A minibinder on the strands and loops of a cupin domain

The surface covered by the binder was a patch of strands and adjoining loops on a cupin domain-containing protein from Comamonadaceae. It combined exposed tyrosine and isoleucine side chains with several glutamates and arginines. The binder was a miniprotein of 83 residues. All structures here were computed, and each reported effect came from a prediction of the interface rather than a measurement.

Target sequence: MADIKPLLAPEEILQALKESIRPGVPSFFKLRTQLPAAGRSDVPIAATERMTVILKSYAEGGENEIHAHPHEDHVFVVLQGQASFYGPRGELKIADPYDGVVLPAGTFYRFISSGEVPLVMLRVGCAEAGSDIFARIRLDGEPLPANSTENRQVTPVLSSKWFPAVAA

Starting binder sequence: MVEIRKKKSQNKNFDNFVLSFSESEPKIYYITIFKTRRGRYKALVSSYEVGEYGTYIEDDRDELIEILEEEYGVKNLKEVFNR

A model of the two together, with the target as the first chain:
Amino acid sequence: MADIKPLLAPEEILQALKESIRPGVPSFFKLRTQLPAAGRSDVPIAATERMTVILKSYAEGGENEIHAHPHEDHVFVVLQGQASFYGPRGELKIADPYDGVVLPAGTFYRFISSGEVPLVMLRVGCAEAGSDIFARIRLDGEPLPANSTENRQVTPVLSSKWFPAVAA
Amino acid sequence: MVEIRKKKSQNKNFDNFVLSFSESEPKIYYITIFKTRRGRYKALVSSYEVGEYGTYIEDDRDELIEILEEEYGVKNLKEVFNR
């Protein structure tokens, strides 16, 4: 299979999601991605004016610092690997495949890819149309730029492996 | 004065610590330390009470612990870690 093109900037991901909007028409999709060997990889899947669907994968590194989304509720569902979730007062939950979490707008959190294989999660976000879903705030209440080192720490390196695994 | 408590983690390979400073306004830091898949040592630090957070990464575990001791003004984290 041909390598995916990693989208490094949040603006690129958002633009791809906006271009995927199909008013009044269902968007069917199949979840698949090339896995990183280092860092994270985000694959925009589908969107509406209020909802975004992203397939996220993490090898080692690229996890965000603790933050909150002031305007967006969102869901993670673990599909592969393991996510260890943390809040402002430390450890919250270890999430294994088919575990999920709903994060209301304004909830501070972070996670770490802590399993033996790369973490793969489905992310679904929901906000009022026109909301700045880019907005993130730091634990001290100050804005957190999407391109800050606190938000993206490792340039992704792609591996030869895929989710789901390709039959030999 | 600071109290350091080691707490059990849901992840057996992770070590959790709570640093409690007994000042007029309490400061409480939650620290998780673990070895990454590529063999480095990483610390996740957060405090709701003071709105602080950090991530620390070192190749050597003792150096990571020393950095945390310096950053948070504690002397006995290495000792507690080894218990």

In the starting model, binder T32, F34 and L44 lay against target Y86 and I112. Binder S9, Q10 and N16 hydrogen-bonded to target E91, while binder Y30, S46, Y48 and E49 met the target loop from G87 to G90. Binder T36, R37 and R38 gathered around target E60, and binder Y53 and T55 lay by target E65. Each candidate was made from the best design so far, initially this one, and compared with it.

The first candidate combined S9→G, R37→F, S46→L and E49→A, and its predicted interface was much less stable. No reliable bound arrangement emerged. The replacements removed the hydroxyls with which binder S9 and S46 had bonded to target E91 and the G87–P88 backbone, along with the charge that paired binder E49 with target R89. They also put a ring beside target E60. No single change could be blamed.

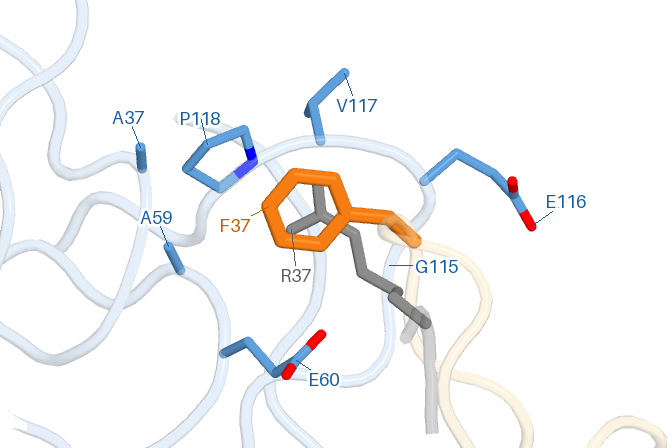
R37→F near target A59, E60 and E116, with the old side chain gray, the new one orange and target residues blue. Each close-up shows one of several predicted models, with close polar atoms joined by dashes; the text follows the consensus of the predictions, so the two can differ.

With R37→Q alone, predicted binding got worse. The loop arginine had bonded through its own backbone to target E60, whereas glutamine bonded to target S113 and the backbone of G115. Binder R40 also gained a salt bridge to target E60. The contacts did not explain the decline, though losing a positive charge near target E60 and E116 may have contributed.

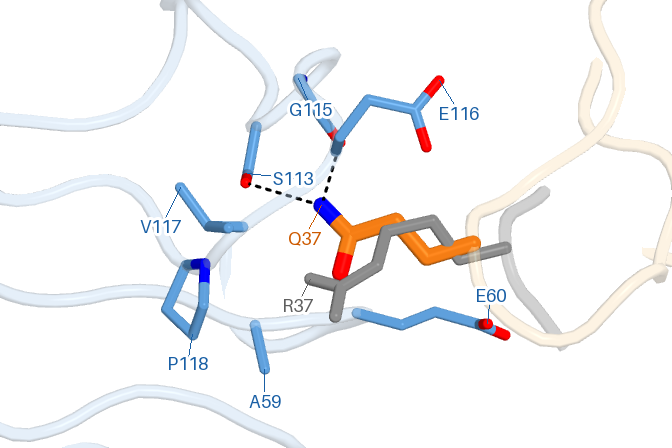
R37→Q with target E60, S113, G115 and E116.

The R37→W variant lost a great deal of predicted affinity. The model could not place it with confidence, so the backbone bond to target E60 had no identifiable successor. A broad, rigid indole may have been hard to accommodate against these target loops.

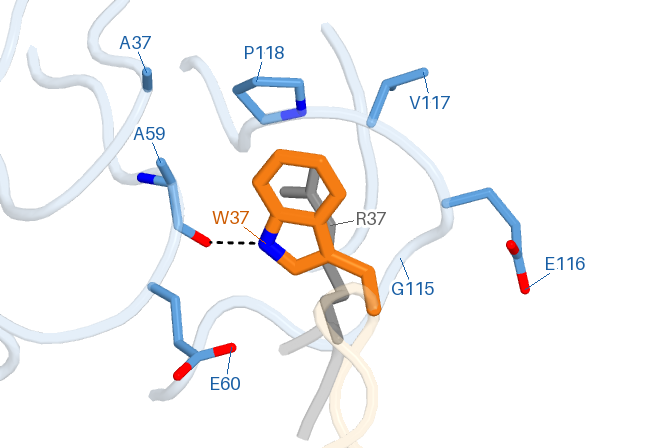
R37→W with target A59, E60, E116 and V117.

The variant carrying N16→Y, Y30→F, E49→D and Y53→D showed essentially unchanged binding in the prediction. Binder Y16 bonded to the backbone of target E91, and binder F30 still rested on target R89 and G90. The shorter D49 lost the salt bridge to target R89. Binder Y53 had touched target E65, I66, R138, L139 and E150, but aspartate kept only I66. Binder T55 lost its bonds to target E65, while binder K42 gained a salt bridge to target E150. Gains and losses may have offset each other, and the starting design was kept.

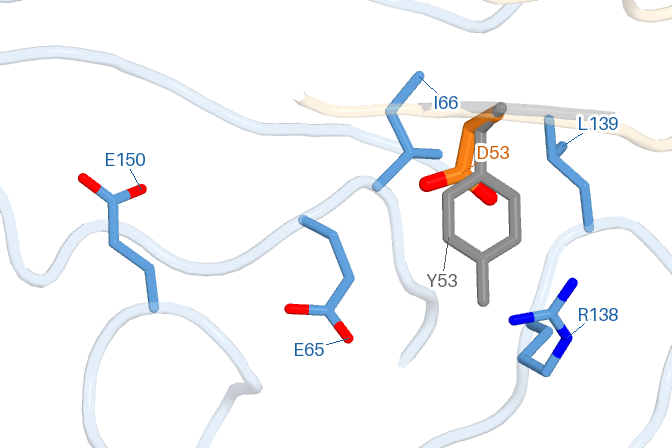
Y53→D with target E65, I66, R138, L139 and E150.

Relative to the starting design, F14→H, L44→F, E49→F and Y53→R together gave a much poorer predicted binder. Binder H14 gained a hydrogen bond to target Y86, binder F44 extended its packing to target R110, and binder F49 exchanged the salt bridge with target R89 for packing. Binder R53 paired with target E65 and D140 but approached the like charge of R138. Elsewhere, binder K42 lost its salt bridge to target E63, and binder S46 and Y48 lost bonds to the target backbone at G87 and P88. The new contacts apparently could not repay this wider disturbance.

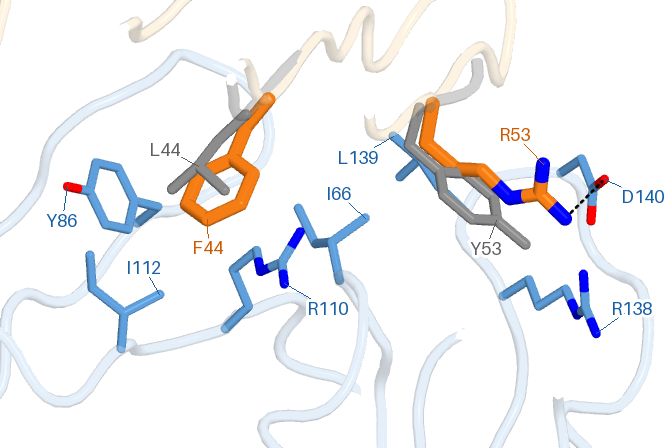
Y53→R and L44→F with target I66, Y86, R110, I112, R138 and D140.

After G54→S, the modelled interface was far less stable. The glycine, in a binder strand, had only grazed target E65 and R110, yet the serine variant had no dependable docked structure. Those faint contacts offered no explanation, although a new side chain next to the bulky binder Y53 might have been awkward in this setting.

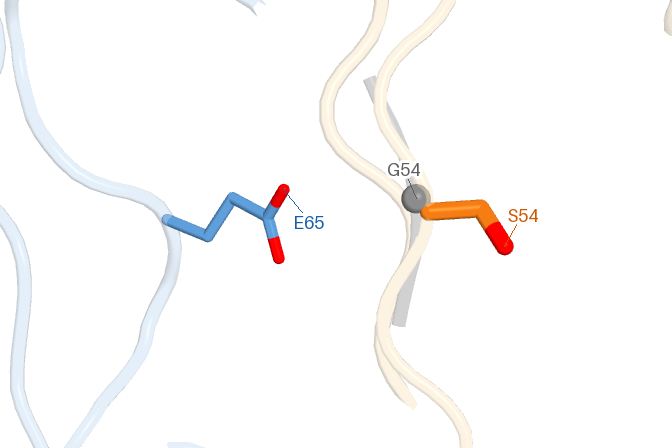
G54→S beside target E65.

When it came to S47→D, predicted binding became much worse. The serine had made only glancing contact with target P88 and L139, and the variant could not be docked convincingly. A carboxylate near those nonpolar side chains could be costly to strip of water, but no structure confirmed that reading.

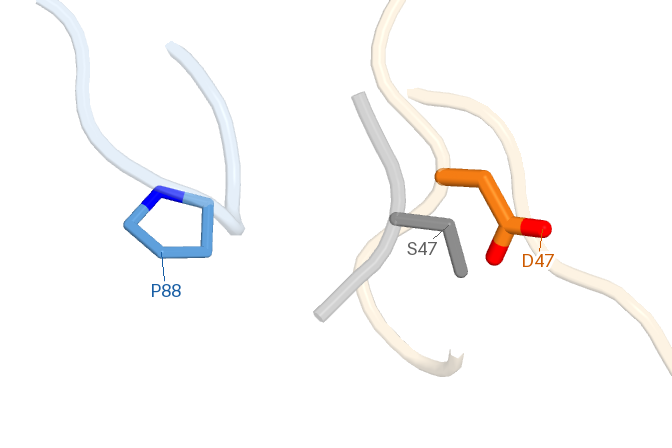
S47→D beside target P88.

The R37→Y variant suffered a large loss of predicted affinity. In place of the backbone bond to target E60, tyrosine bonded to the backbone of target A37 and lay against A59 and E116. Some contacts appeared elsewhere, but binder R38 lost its backbone bond to target E60 and binder Y53 its bond to target E150. Together with the tryptophan result, this suggested that aromatic bulk at position 37 disturbed the loop's seating.

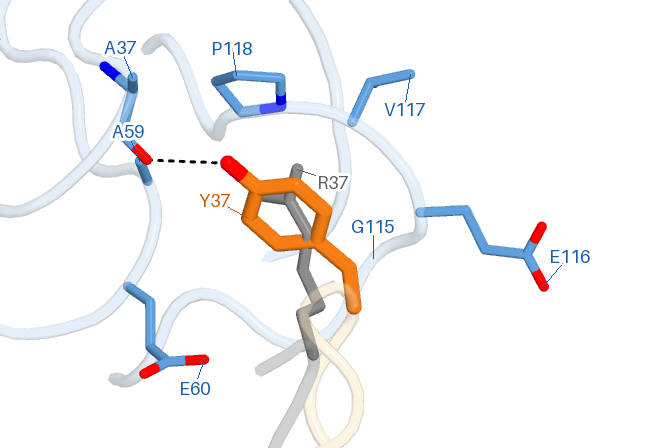
R37→Y with target A37, A59, E60 and E116.

The variant with Y53→S and F81→Y showed better predicted binding. Serine gave up the tyrosine's reach to target R138, L139 and E150, and instead hydrogen-bonded to target E65 and the backbone of I66. The neighbouring binder G54 gained a backbone bond to target E65, suggesting that a small residue let the strand settle more closely. Position 81, in a binder helix, had no lasting target contact before or after, though an indirect effect could not be excluded. Both replacements were carried forward.

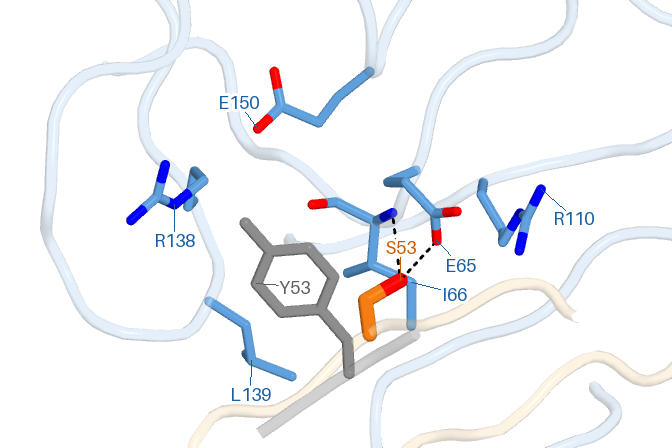
Y53→S with target E65, I66, R138, L139 and E150.

Against this new best design, R38→S, L44→K, E49→L and E52→D made a far poorer predicted binder, with no trustworthy placement on the target. Binder R38 had contacted target A37 and E60, binder E49 had paired with target R89, and binder E52 had only brushed target L139. Binder L44 had covered target Y86 and I112, so a charge on that nonpolar patch, near target R110, was a plausible but unisolated cause.

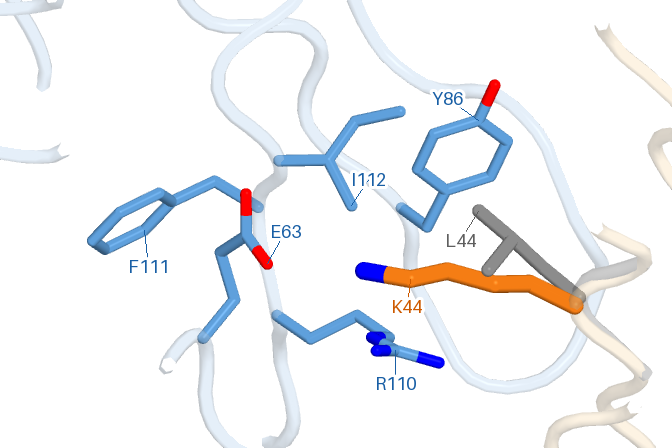
L44→K, with the variant laid onto the earlier design's pose, among target E63, Y86, R110 and I112.

The interface after S9→T was predicted to be less stable. Threonine kept the hydrogen bond that serine had made to target E91, so the contacts did not account for the loss. Its extra methyl group may have constrained the binder loop.

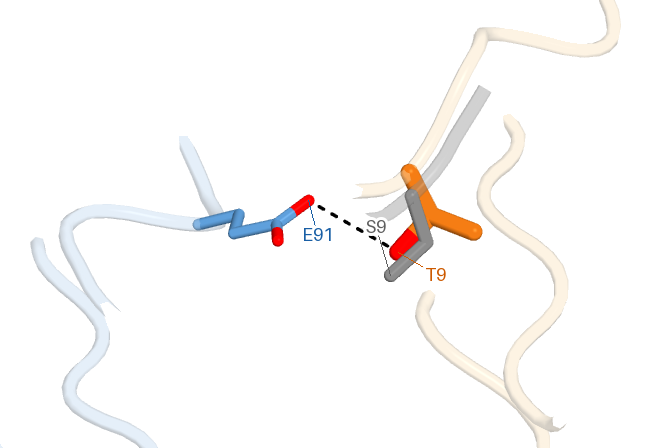
S9→T beside target E91.

With F14→G, T32→S, G51→K and G54→A, predicted binding stayed about where it was. Binder position 14 lost its packing on target I112, while binder S32 still touched target Y86. Binder K51 lay against target L139 and D140, replacing the glycine's backbone bond to D140. Binder A54 scarcely reached target E65, and binder S53 lost its bonds to target E65 and I66. The lysine's packing may have compensated, and the set was not retained.

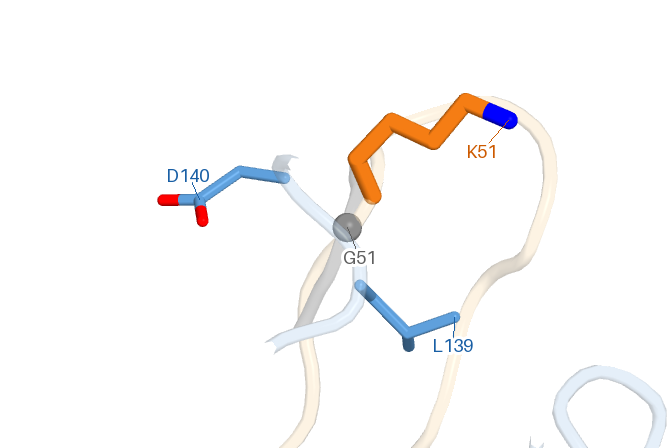
G51→K with target L139 and D140.

The variant with R38→N and L44→M lost predicted affinity. Binder N38 still bonded to target E60, but the arginine's backbone bond there and its bond to target A37 were gone. Binder M44 kept the packing on target Y86 and I112 and added R110. Farther away, binder Y48 lost its backbone bond to target P88, and binder S53 its bonds to target E65 and I66. Either replacement could have shifted the binder's seating.

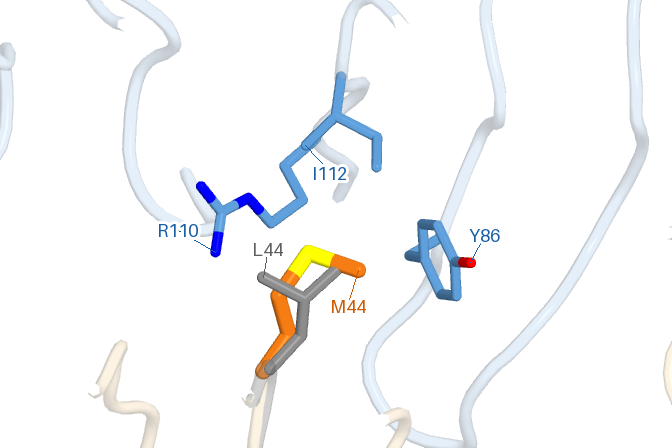
L44→M with target Y86, R110 and I112.

The R37→P variant showed roughly unchanged predicted binding. In the best design so far, the arginine rested on target E116 and no longer bonded to E60; proline only skimmed target E60 and G115. Arginine was therefore dispensable in this setting, perhaps because the compact proline supported a suitable loop shape. The replacement was not kept.

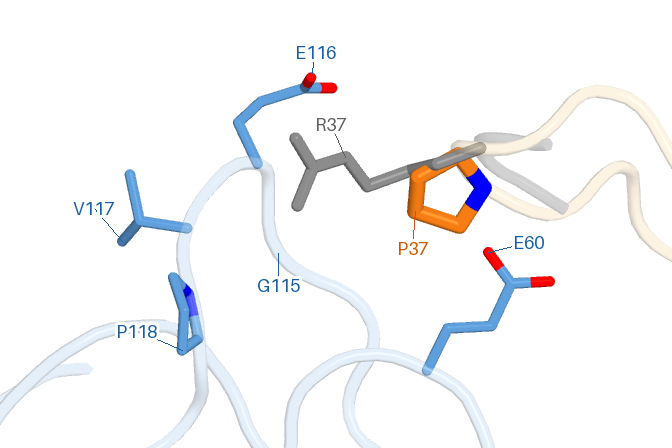
R37→P with target E60, G115 and E116.

Relative to the best design so far, Y48→E made a better predicted binder and was carried forward. Glutamate preserved the tyrosine's packing on target P88 and R89, although the backbone bond to P88 disappeared, as did the salt bridge from binder E49 to target R89. The contacts alone did not explain the gain. A further negative charge near that arginine was a reasonable inference.

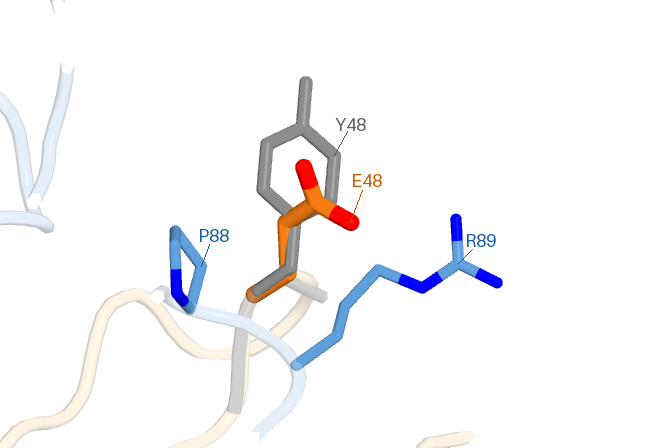
Y48→E with target P88 and R89.

After N11→S, I28→E, F34→M and G54→S, the predicted interface was more stable, and all four were retained. Binder E28 formed a salt bridge to target R89 where isoleucine had made no steady contact. Binder M34 took over the packing on target I112. Binder S11 largely withdrew from target I94, while binder F14 moved from target I112 to S84 and I94, and binder Q10 gained contact with target K93. Binder S54 kept the backbone bond to target E65. The same replacement had been very damaging beside binder Y53, so its effect evidently depended on context, possibly the smaller neighbour. No replacement could be credited alone.

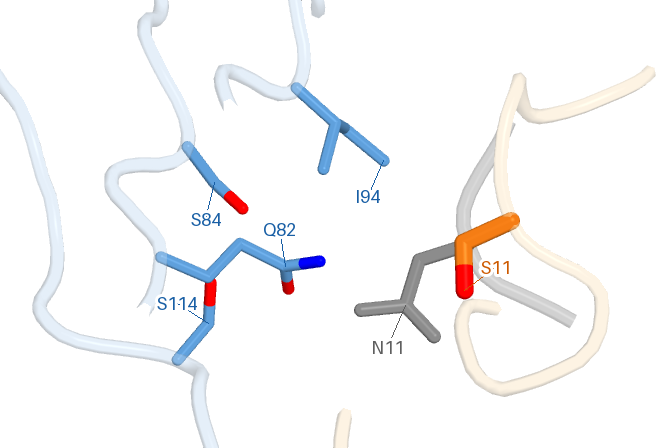
N11→S with target Q82, S84, I94 and S114.

With Q10→E, S47→N, E52→L and S53→G, predicted binding got much worse, and no credible complex was obtained. Binder Q10 had bonded to target E91 and the backbone of L92 and I94; glutamate lacked its side-chain hydrogen donor and brought a like charge toward E91. Glycine removed the hydroxyl of binder S53 beside target E65 and I66. Binder S47 and E52 had made only marginal contacts. The individual contributions remained unresolved.

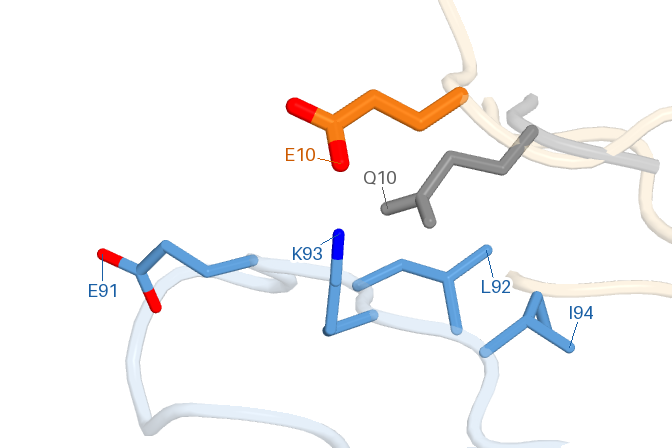
Q10→E with target E91, L92, K93 and I94.

The best design overall thus carried N11→S, I28→E, F34→M, Y48→E, Y53→S, G54→S and F81→Y. It was predicted to bind far better than the start, with a confidently modelled interface in which binder E28, E48 and E49 all paired with target R89.

Final binder sequence: MVEIRKKKSQSKNFDNFVLSFSESEPKEYYITIMKTRRGRYKALVSSEEVGESSTYIEDDRDELIEILEEEYGVKNLKEVYNR

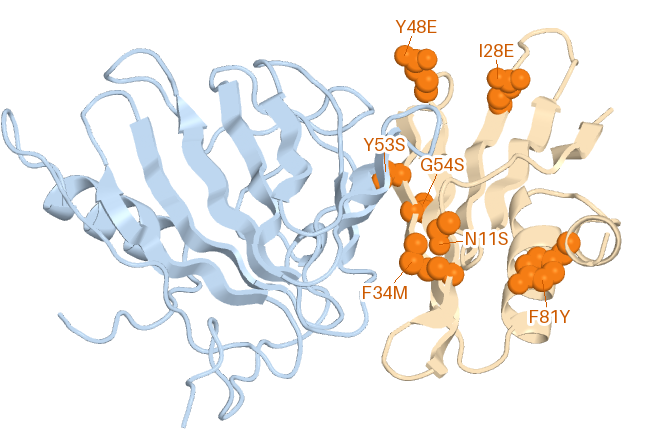
The final complex, with the target pale blue, the binder pale orange and side chains that differ from the start shown as orange spheres.

The predictions favored a nonpolar centre with well-matched polar edges. Target Y86 and I112 were covered by leucine at binder position 44, methionine or phenylalanine at 34 and a small residue at 32. Target R89 suited acidic side chains, at binder 48 and probably at 28 and 49. Target E91 was served by hydrogen-bond donors at binder 9, 10 and 16, with serine preferred to threonine at 9. Target E65 and I66 suited small hydroxyl-bearing residues along binder 53 to 55, although serine at 54 was accepted only in a design that also had serine at 53. Target E60 and E63 were met by binder T36 and the basic R38, R40 and K42. The predictions disfavored aromatic rings or glutamine at binder 37 and aspartate at 47. Less certainly, since they were tested only in combination, they argued against lysine at 44 and glutamate at 10.